# Designing a minibinder against YceD

A lone arginine stands out on this site of YceD, the large ribosomal RNA subunit accumulation protein from Gammaproteobacteria. The rest of the site is largely acidic or hydrophobic.

Target sequence: MQKVKLPVEIDPFKTAKRKLDYEGFLEIKRLPRFSDATLKVNSDVDVWLRFGTDPQGLVVVQGKALTEVELECQRCSETFSYAINVEFTYSPVCDESQVEELPEDYEPLQLNEDNYFLVAELIEDELLLALPIIPKHSLEDCKVQQNEQVFGEIDVVEEESKPNPFAVLQSLKKKD

Starting binder: QRRRRRRRRRDERAWDLADLVRIAREIVARIGAGEEEIQEVKKMLRRMRWRIQLLRREERERQ

Predicted starting complex, target first:
């Protein structure tokens, strides 16, 4: 079965009543914020969405997204491939009070005035959150040899806590 | 000067999760945060995702 492009927007209430699932993909061009956060996105993003109702009667959007990106290792500066496999669970909310009432594993889903959410926006947010804050490839693949360089440099920097004159603000109340 | 207008236009288009992720990376790198602090940053970013969407909706409704 060929994969299909995901719709632009979905009404989660109507979709949950019909118990519909989506299995498809998002083209990289629909994810500009995610693309700009990586060196390259190697494939379109595979997406699965399941709509339903939980035992408490909450509408639930369960999802999974898979892709692969190129990132720059912060330790050695080499480019490496990073696989993203993220799972998430959303439930529509109308205001902040409803957010606090959601089960811990549920993310709040904001809908527009017509009860739709933008599919690419949701997936792109999850992809952005799945990116490592400090990208580093595995130690076996990384050529950074030693922490011993840090050992020697640490001793030199020990006395530098006091020379903070360039952080001098006019109303600096610190010990200077 | 043309760069300053682009930055202002981005700020006026409301908060963006991508901007917060980028800023968080800069802060973590600058302070040399440990793994525990990085996990707290990730949790904070996830909570702010909802706040950003709410602020964007409120701004759009005022326009």
């Amino acid at each position: 079965m060929q994969k299909v492009k995901l719709p632009v927007e979905i009404d989660p209430f109507k979709t949950a009543k019909r118990k519909l699932d989506y299995e498809g993909f998002l083209e990289i061009k629909r994810l500009p914020r995610f693309s700009d956060a990586t060196l390259k996105v190697n494939s379109d993003v595979d997406v699965w969405l399941r709509f339903g109702t939980d035992p408490q009667g909450l509408v639930v959007v369960q999802g999974k997204a898979l892709t692969e990106v190129e990132l720059e290792c912060q330790r050695c500066s080499e480019t490496f491939s990073y696989a993203i496999n993220v799972e998430f669970t959303y439930s529509p909310v109308c205001d902040e009070s409803q957010v606090e009432e959601l089960p811990e594993d549920y993310e709040p889903l904001q809908l527009n005035e017509d009860n739709y959410f933008l599919v690419a926006e949701l997936i792109e947010d999850e992809l952005l959150l799945a990116l490592p804050i400090i990208p580093k490839h595995s130690l076996e693949d990384c050529k950074v040899q030693q922490n011993e360089q840090v050992f020697g440099e640490i001793d030199v920097v020990e006395e530098e806590s006091k020379p903070n004159p360039f952080a001098v603000l006019q109303s600096l109340k610190k010990k200077d | 000067q043309r760069r300053r207008r682009r930055r202002r236009r981005r700020d006026e288009r409301a908060w963006d999760l991508a901007d917060l992720v980028r800023i968080a990376r800069e802060i973590v790198a600058r302070i040399g945060a440990g793994e525990e602090e990085i996990q707290e940053v990730k949790k904070m970013l996830r909570r702010m995702r909802w706040r950003i969407q709410l602020l964007r909706r409120e701004e759009r409704e005022r326009q």

The 63-residue binder meets the target mainly through two helices. Its D16 pairs with that arginine, target R33, while helix 1 lies against target L128, L129, I133 and I134. Helix 2 presents arginines to target carboxylates and sets W50 against target V93, V99 and P108. All structures here are computed, and calculation, not measurement, decides whether a change strengthens, weakens or maintains binding.

## Trial 1: L17W, R25Y, R49I

With L17W and R25Y in helix 1 and R49I in helix 2, predicted affinity is lower than for the starting design. L17 rests on target D125, L128 and L129, whereas the bulkier tryptophan only grazes R33 and D125. I49 gives up the arginine's packing on target Y90 and its hydrogen bond to the P108 backbone, while Y25 keeps contact with I133. The binder shifts, and no single change can be blamed. The starting design stays.

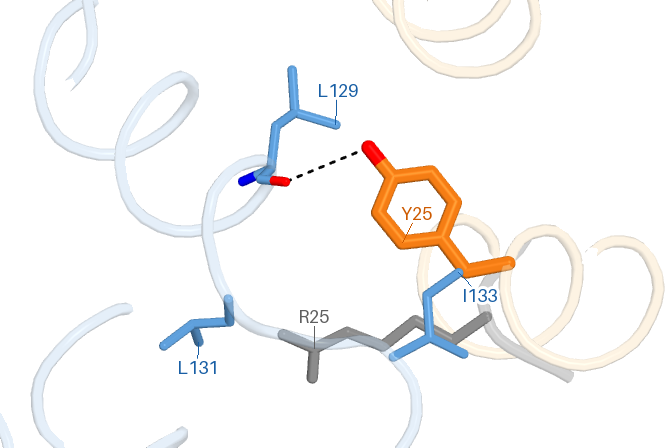
R25Y near target L129, L131 and I133, with the old binder overlaid on the new pose, the old side chain gray, the new one orange and target residues blue. In every panel, a dashed line is a polar contact in that particular model; the description keeps to bonds found in a majority of the models.

## Trial 2: E61Q

E61Q, late in helix 2, is predicted to be harmless, with no clear gain. The glutamate sits near the like charge of target E113, and the neutral glutamine has no lasting target contact. That repulsion apparently costs little, and the change is not kept.

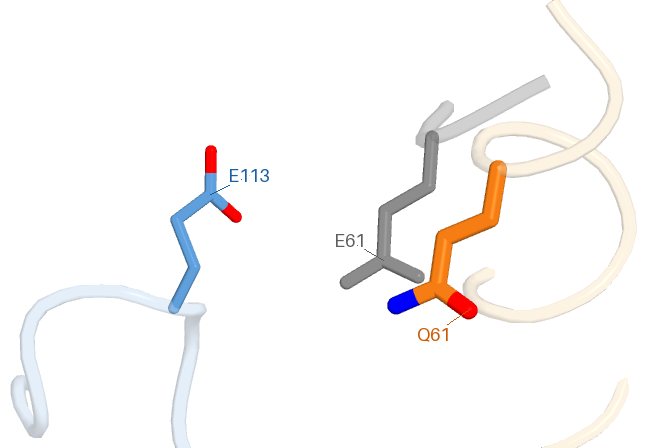
E61Q beside target E113.

## Trial 3: D16E

D16E, in the loop before helix 1, brings a large predicted loss. The aspartate forms a salt bridge with target R33, but the glutamate hardly reaches it, and the binder moves. Since the charge is unchanged, the likely problem is geometry: one extra methylene misplaces the carboxylate. D16 stays.

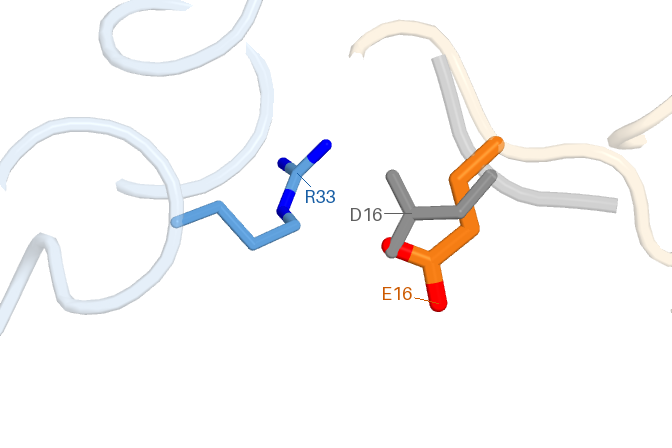
D16E beside target R33.

## Trial 4: Q53L

Q53L, in helix 2, is favored by the calculation. The glutamine's hydrogen bond to target D125 disappears, and L53 bonds through its backbone to target Q110. Binder R49 meanwhile trades its hydrogen bond to the target P108 backbone for a salt bridge with D125. Leucine may help by freeing that carboxylate for a charged partner, and it also suits a helix. This becomes the best design so far.

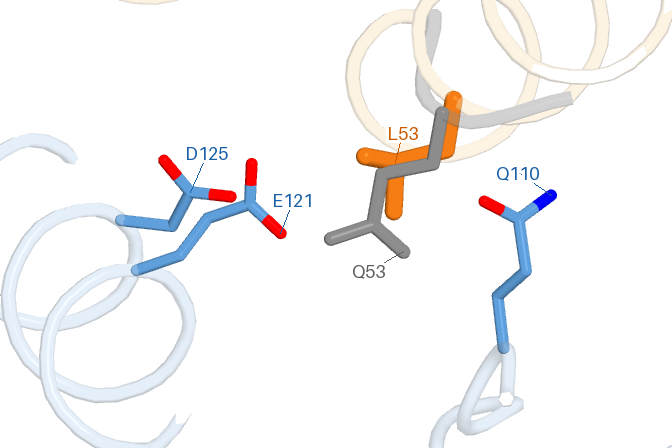
Q53L with target Q110, E121 and D125.

## Trial 5: R10E, W50Y, R57N

Combining R10E in the N-terminal loop with W50Y and R57N in helix 2 is predicted to be harmful. Position 10 has no steady target contact either way. Tyrosine retains the tryptophan's packing on target V93, V99 and P108, but meets Q110 through a hydrogen bond. N57 only brushes Q110, on which the arginine rests, and binder L53 loses its bond to the same residue. Looser packing there may explain the result. None of these changes is kept.

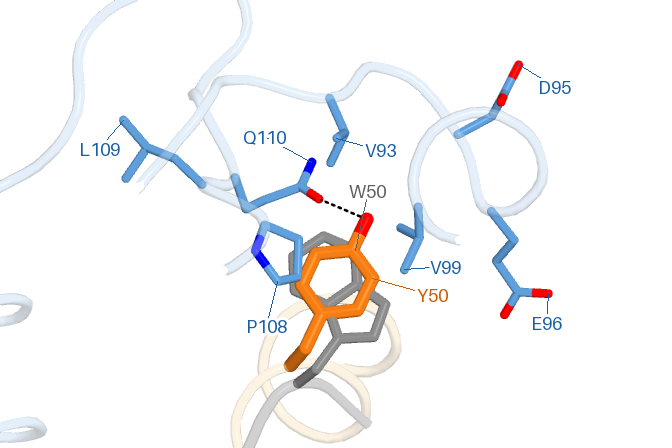
W50Y among target V93, V99, P108 and Q110.

## Trial 6: E40A

Predicted affinity is much lower with E40A, in helix 2. Neither side chain holds a steady contact with the target, yet the binder shifts and its I38 leaves target I134. The contacts do not explain so large an effect. E40 is retained.

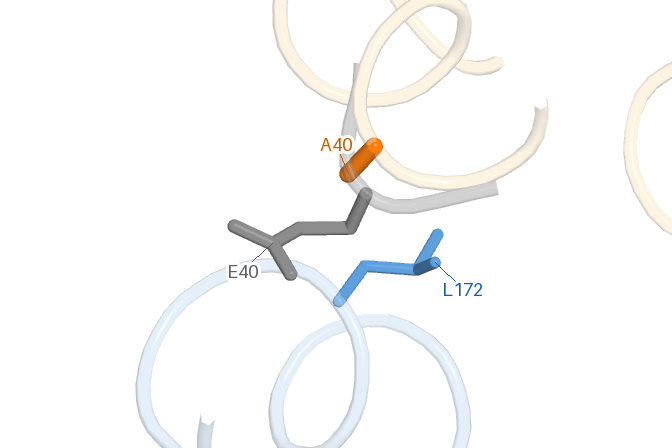
E40A and target L172, with the old binder overlaid on the new pose.

## Trial 7: A18V, L53P, R57Y

A18V in helix 1, with L53P and R57Y in helix 2, is predicted to be severely damaging. No reliable placement of the binder emerges, so there are no new contacts to read. Proline disrupts helices and is a natural suspect, though valine could also crowd target R33 and L128, where the small A18 fits. Tyrosine's effect at the Q110 contact is unknown, and the set is discarded.

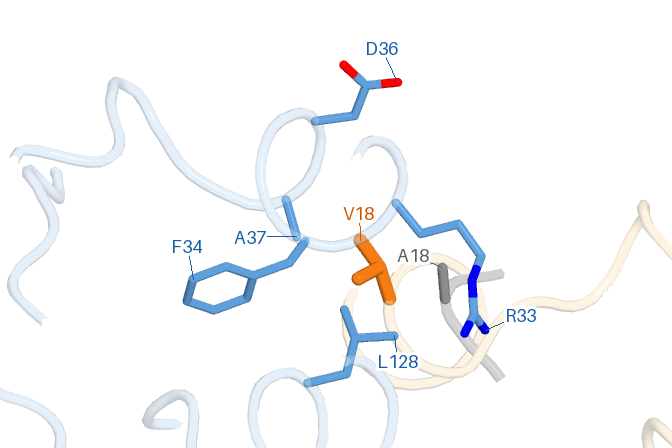
A18V near target R33, F34 and L128, with the variant overlaid on the earlier design's pose.

## Trial 8: W50Y

W50Y on its own is disfavored by the calculation. Both rings lie against target V93, V99, P108 and Q110, but with tyrosine the binder shifts, and a new salt bridge from binder R51 to target E96 does not compensate. The broader indole probably covers this patch better, which could also account for some of the loss in trial 5. W50 stays.

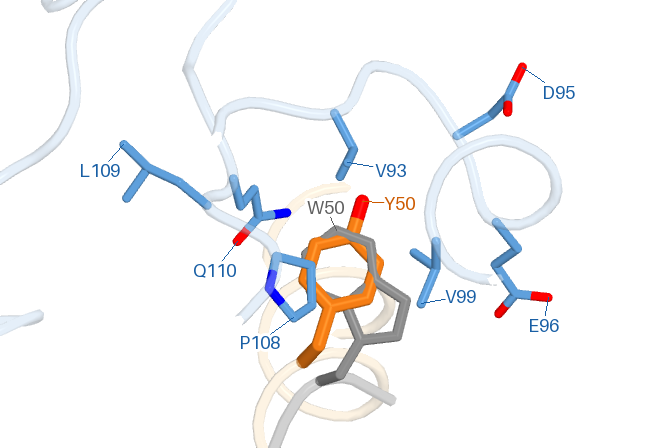
W50Y with target V93, E96, V99, P108 and Q110.

## Trial 9: L17F

L17F, in helix 1, gives a predicted gain. Phenylalanine keeps the leucine's contacts with target D125 and L129 but leaves L128. The binder resettles: its V21 reaches target L129, A24 reaches L169, and R25 hydrogen-bonds to the L128 backbone, while some packing on I133 and I134 is lost. The benefit may come from this new seating as much as from the ring itself. The variant is now the best design so far.

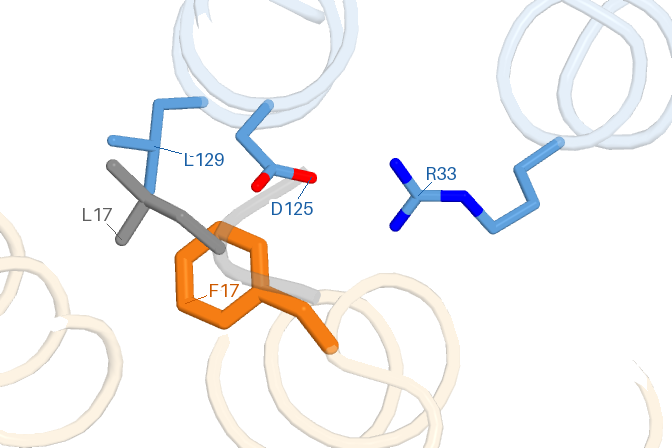
L17F near target R33, D125 and L129, with the old binder overlaid on the new pose.

## Trial 10: L54R

L54R, in helix 2, leaves predicted affinity about level. Arginine packs on target Q110 as leucine does and adds a hydrogen bond to the C94 backbone. Elsewhere, contacts with target F166, V168 and L169, near its C-terminus, drop away. These effects may cancel or may each be small. L54 remains.

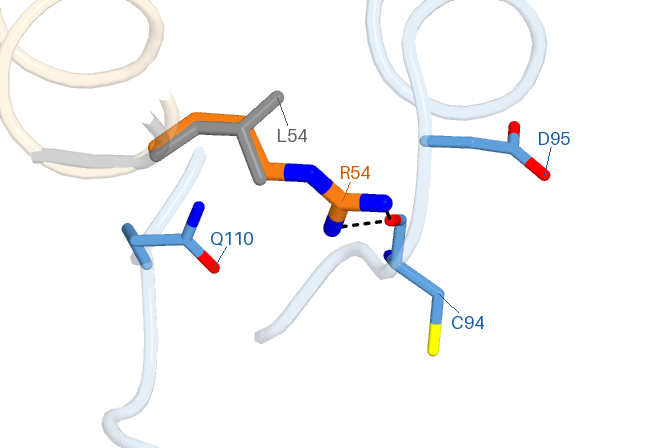
L54R with target C94, D95 and Q110.

## Trial 11: M44E

M44E, also in helix 2, is predicted to be tolerated, without a clear benefit. Methionine lies against target F166 and L169, and glutamate keeps only L169. Putting a charge beside these hydrophobic residues might seem costly, so the result suggests that this part of the target contributes little. The change is not carried forward.

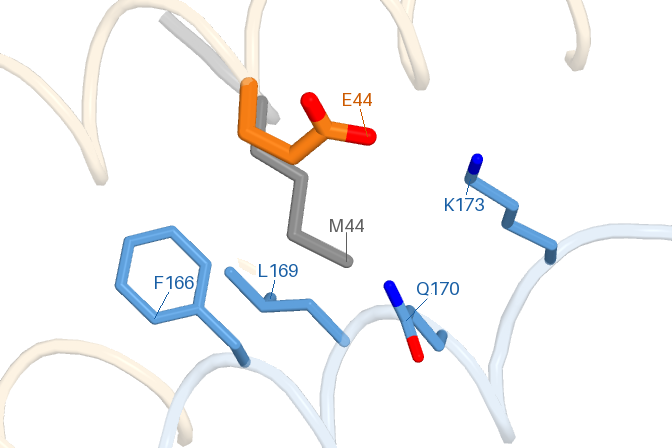
M44E near target F166, L169, Q170 and K173.

## Trial 12: R57L

The calculation neither favors nor disfavors R57L in helix 2. Leucine preserves the packing on target N112 and E113 but lacks the arginine's hydrogen bond to the L111 backbone, while binder W50 gains one to target Q110. A positive charge seems dispensable here, despite the nearby glutamate. The best design so far is unchanged.

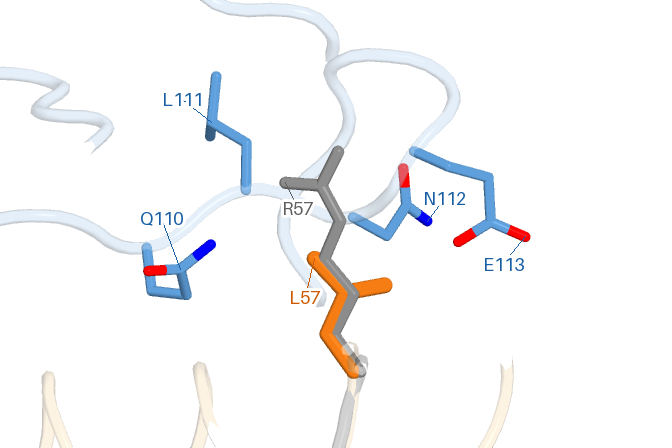
R57L with target Q110, L111, N112 and E113.

## Trial 13: L20I, L45M, E61D

L20I in helix 1, together with L45M and E61D in helix 2, produces a predicted loss. I20 drops a faint contact with target L172, M45 rests on L129 as leucine does, and D61 still faces the like charge of E113. Such small differences offer no clear explanation. Isoleucine and aspartate are less suited to helices than the residues they replace, which might contribute. All three are dropped.

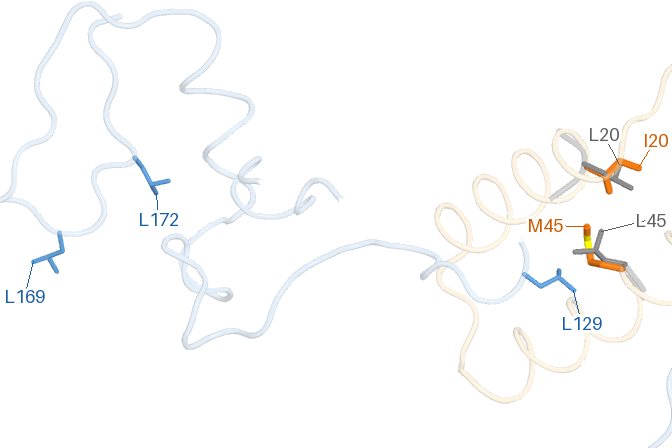
L45M and L20I with target L129, L169 and L172.

## Trial 14: A29R, R49E, R57M

A29R in helix 1, plus R49E and R57M in helix 2, is strongly disfavored by the calculation. R49 packs on target L122 and forms a salt bridge with D125, whereas E49 confronts D125 with another negative charge. R29 keeps the alanine's contact with target I134, M57 only skims the loop from Q110 to E113, and the binder shifts. The charge reversal is the likeliest cause, although it is not tested alone. Nothing is carried forward.

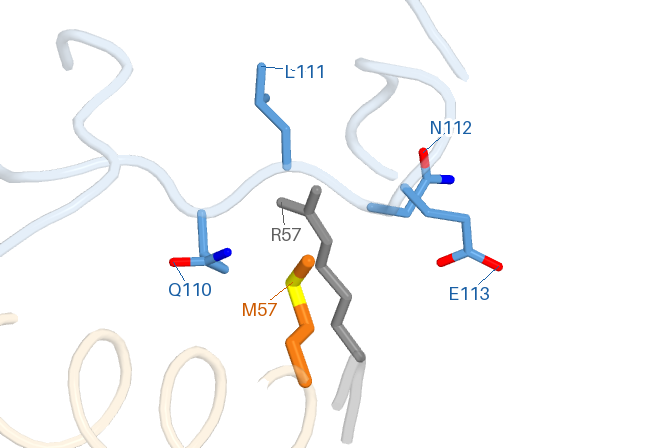
R57M with target Q110, L111, N112 and E113.

## Trial 15: R25F, V28L, R57N

R25F and V28L in helix 1, with R57N in helix 2, are predicted to be advantageous. F25 gives up the arginine's hydrogen bonds to the backbone of target L128 and P132, and packs on L129 as well as I133. L28 keeps the valine's contact with I133 using a larger side chain. N57 retains the bond to the target L111 backbone but no longer packs on N112 and E113.

Fuller hydrophobic cover of L129 and I133 is a plausible reason, though the credit cannot be divided. All three changes enter the best design so far.

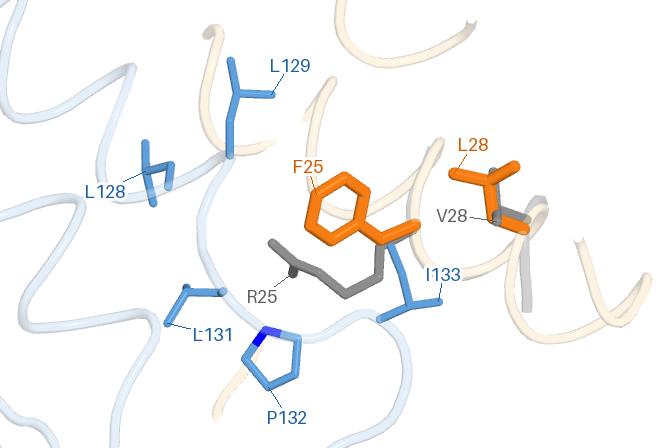
R25F and V28L with target L128, L129, P132 and I133.

## Trial 16: R7E, Q39E, L54K

R7E in the N-terminal loop, with Q39E and L54K in helix 2, is predicted to be neutral. Positions 7 and 39 make no lasting target contact before or after. Lysine rests on target Q110 just as leucine and arginine do, suggesting that a stretch of aliphatic side chain is enough. The changes are not kept.

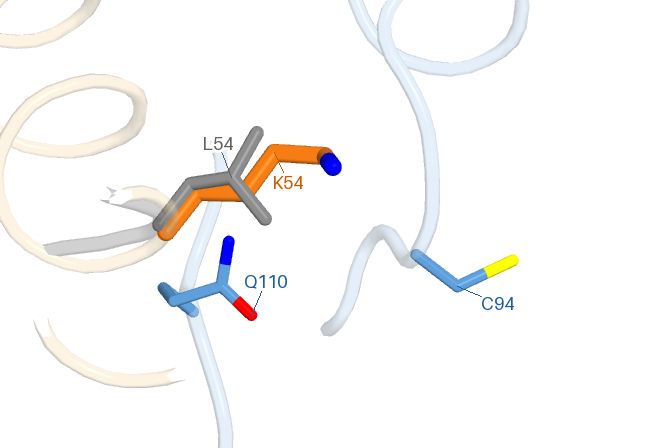
L54K with target C94 and Q110.

## The resulting design

The best design overall comes from trial 15 and carries L17F, R25F, V28L, Q53L and R57N. Its predicted affinity is much higher than that of the start, and its interface is modelled with confidence.

Final binder: QRRRRRRRRRDERAWDFADLVRIAFEILARIGAGEEEIQEVKKMLRRMRWRILLLRNEERERQ

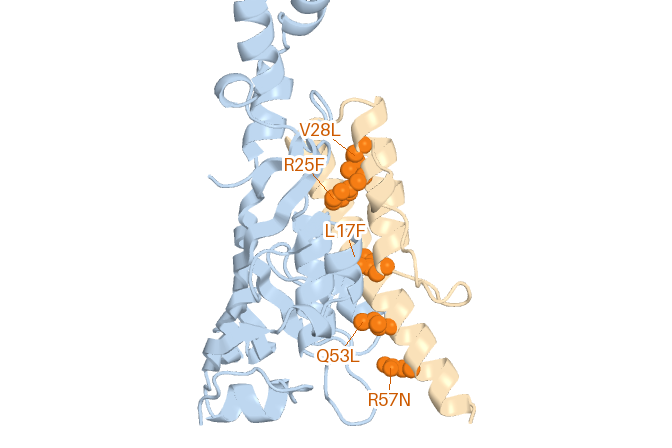
The final complex, with the target pale blue, the binder pale orange and side chains that differ from the start as orange spheres.

## What the target wants from a binder

The predictions favor hydrophobic cover over target L129 and I133, supplied by binder F17, V21, F25, L28, I38 and L45. Phenylalanine at 17 helps by itself, while F25 and L28 are supported only as part of a set. On helix 2, the calculation prefers tryptophan to tyrosine at 50, against target V93, V99 and P108, and leucine to glutamine at 53, beside Q110.

Charges are best matched to their partners. Binder D16 pairs with target R33, and R49 with D125. Binder K43, R46, R47, R51 and R56 meet target E107, E126, E100, E96 and E121 respectively, though these pairs are not tested individually. Binder positions 54, 57 and 61 accept some variety.

The predictions argue against glutamate at 16, tyrosine at 50 and alanine at 40, even though E40 lacks a steady contact in the final model. Proline at 53 and a negative charge at 49 also look worth avoiding, on chemical grounds and from the combined changes that include them.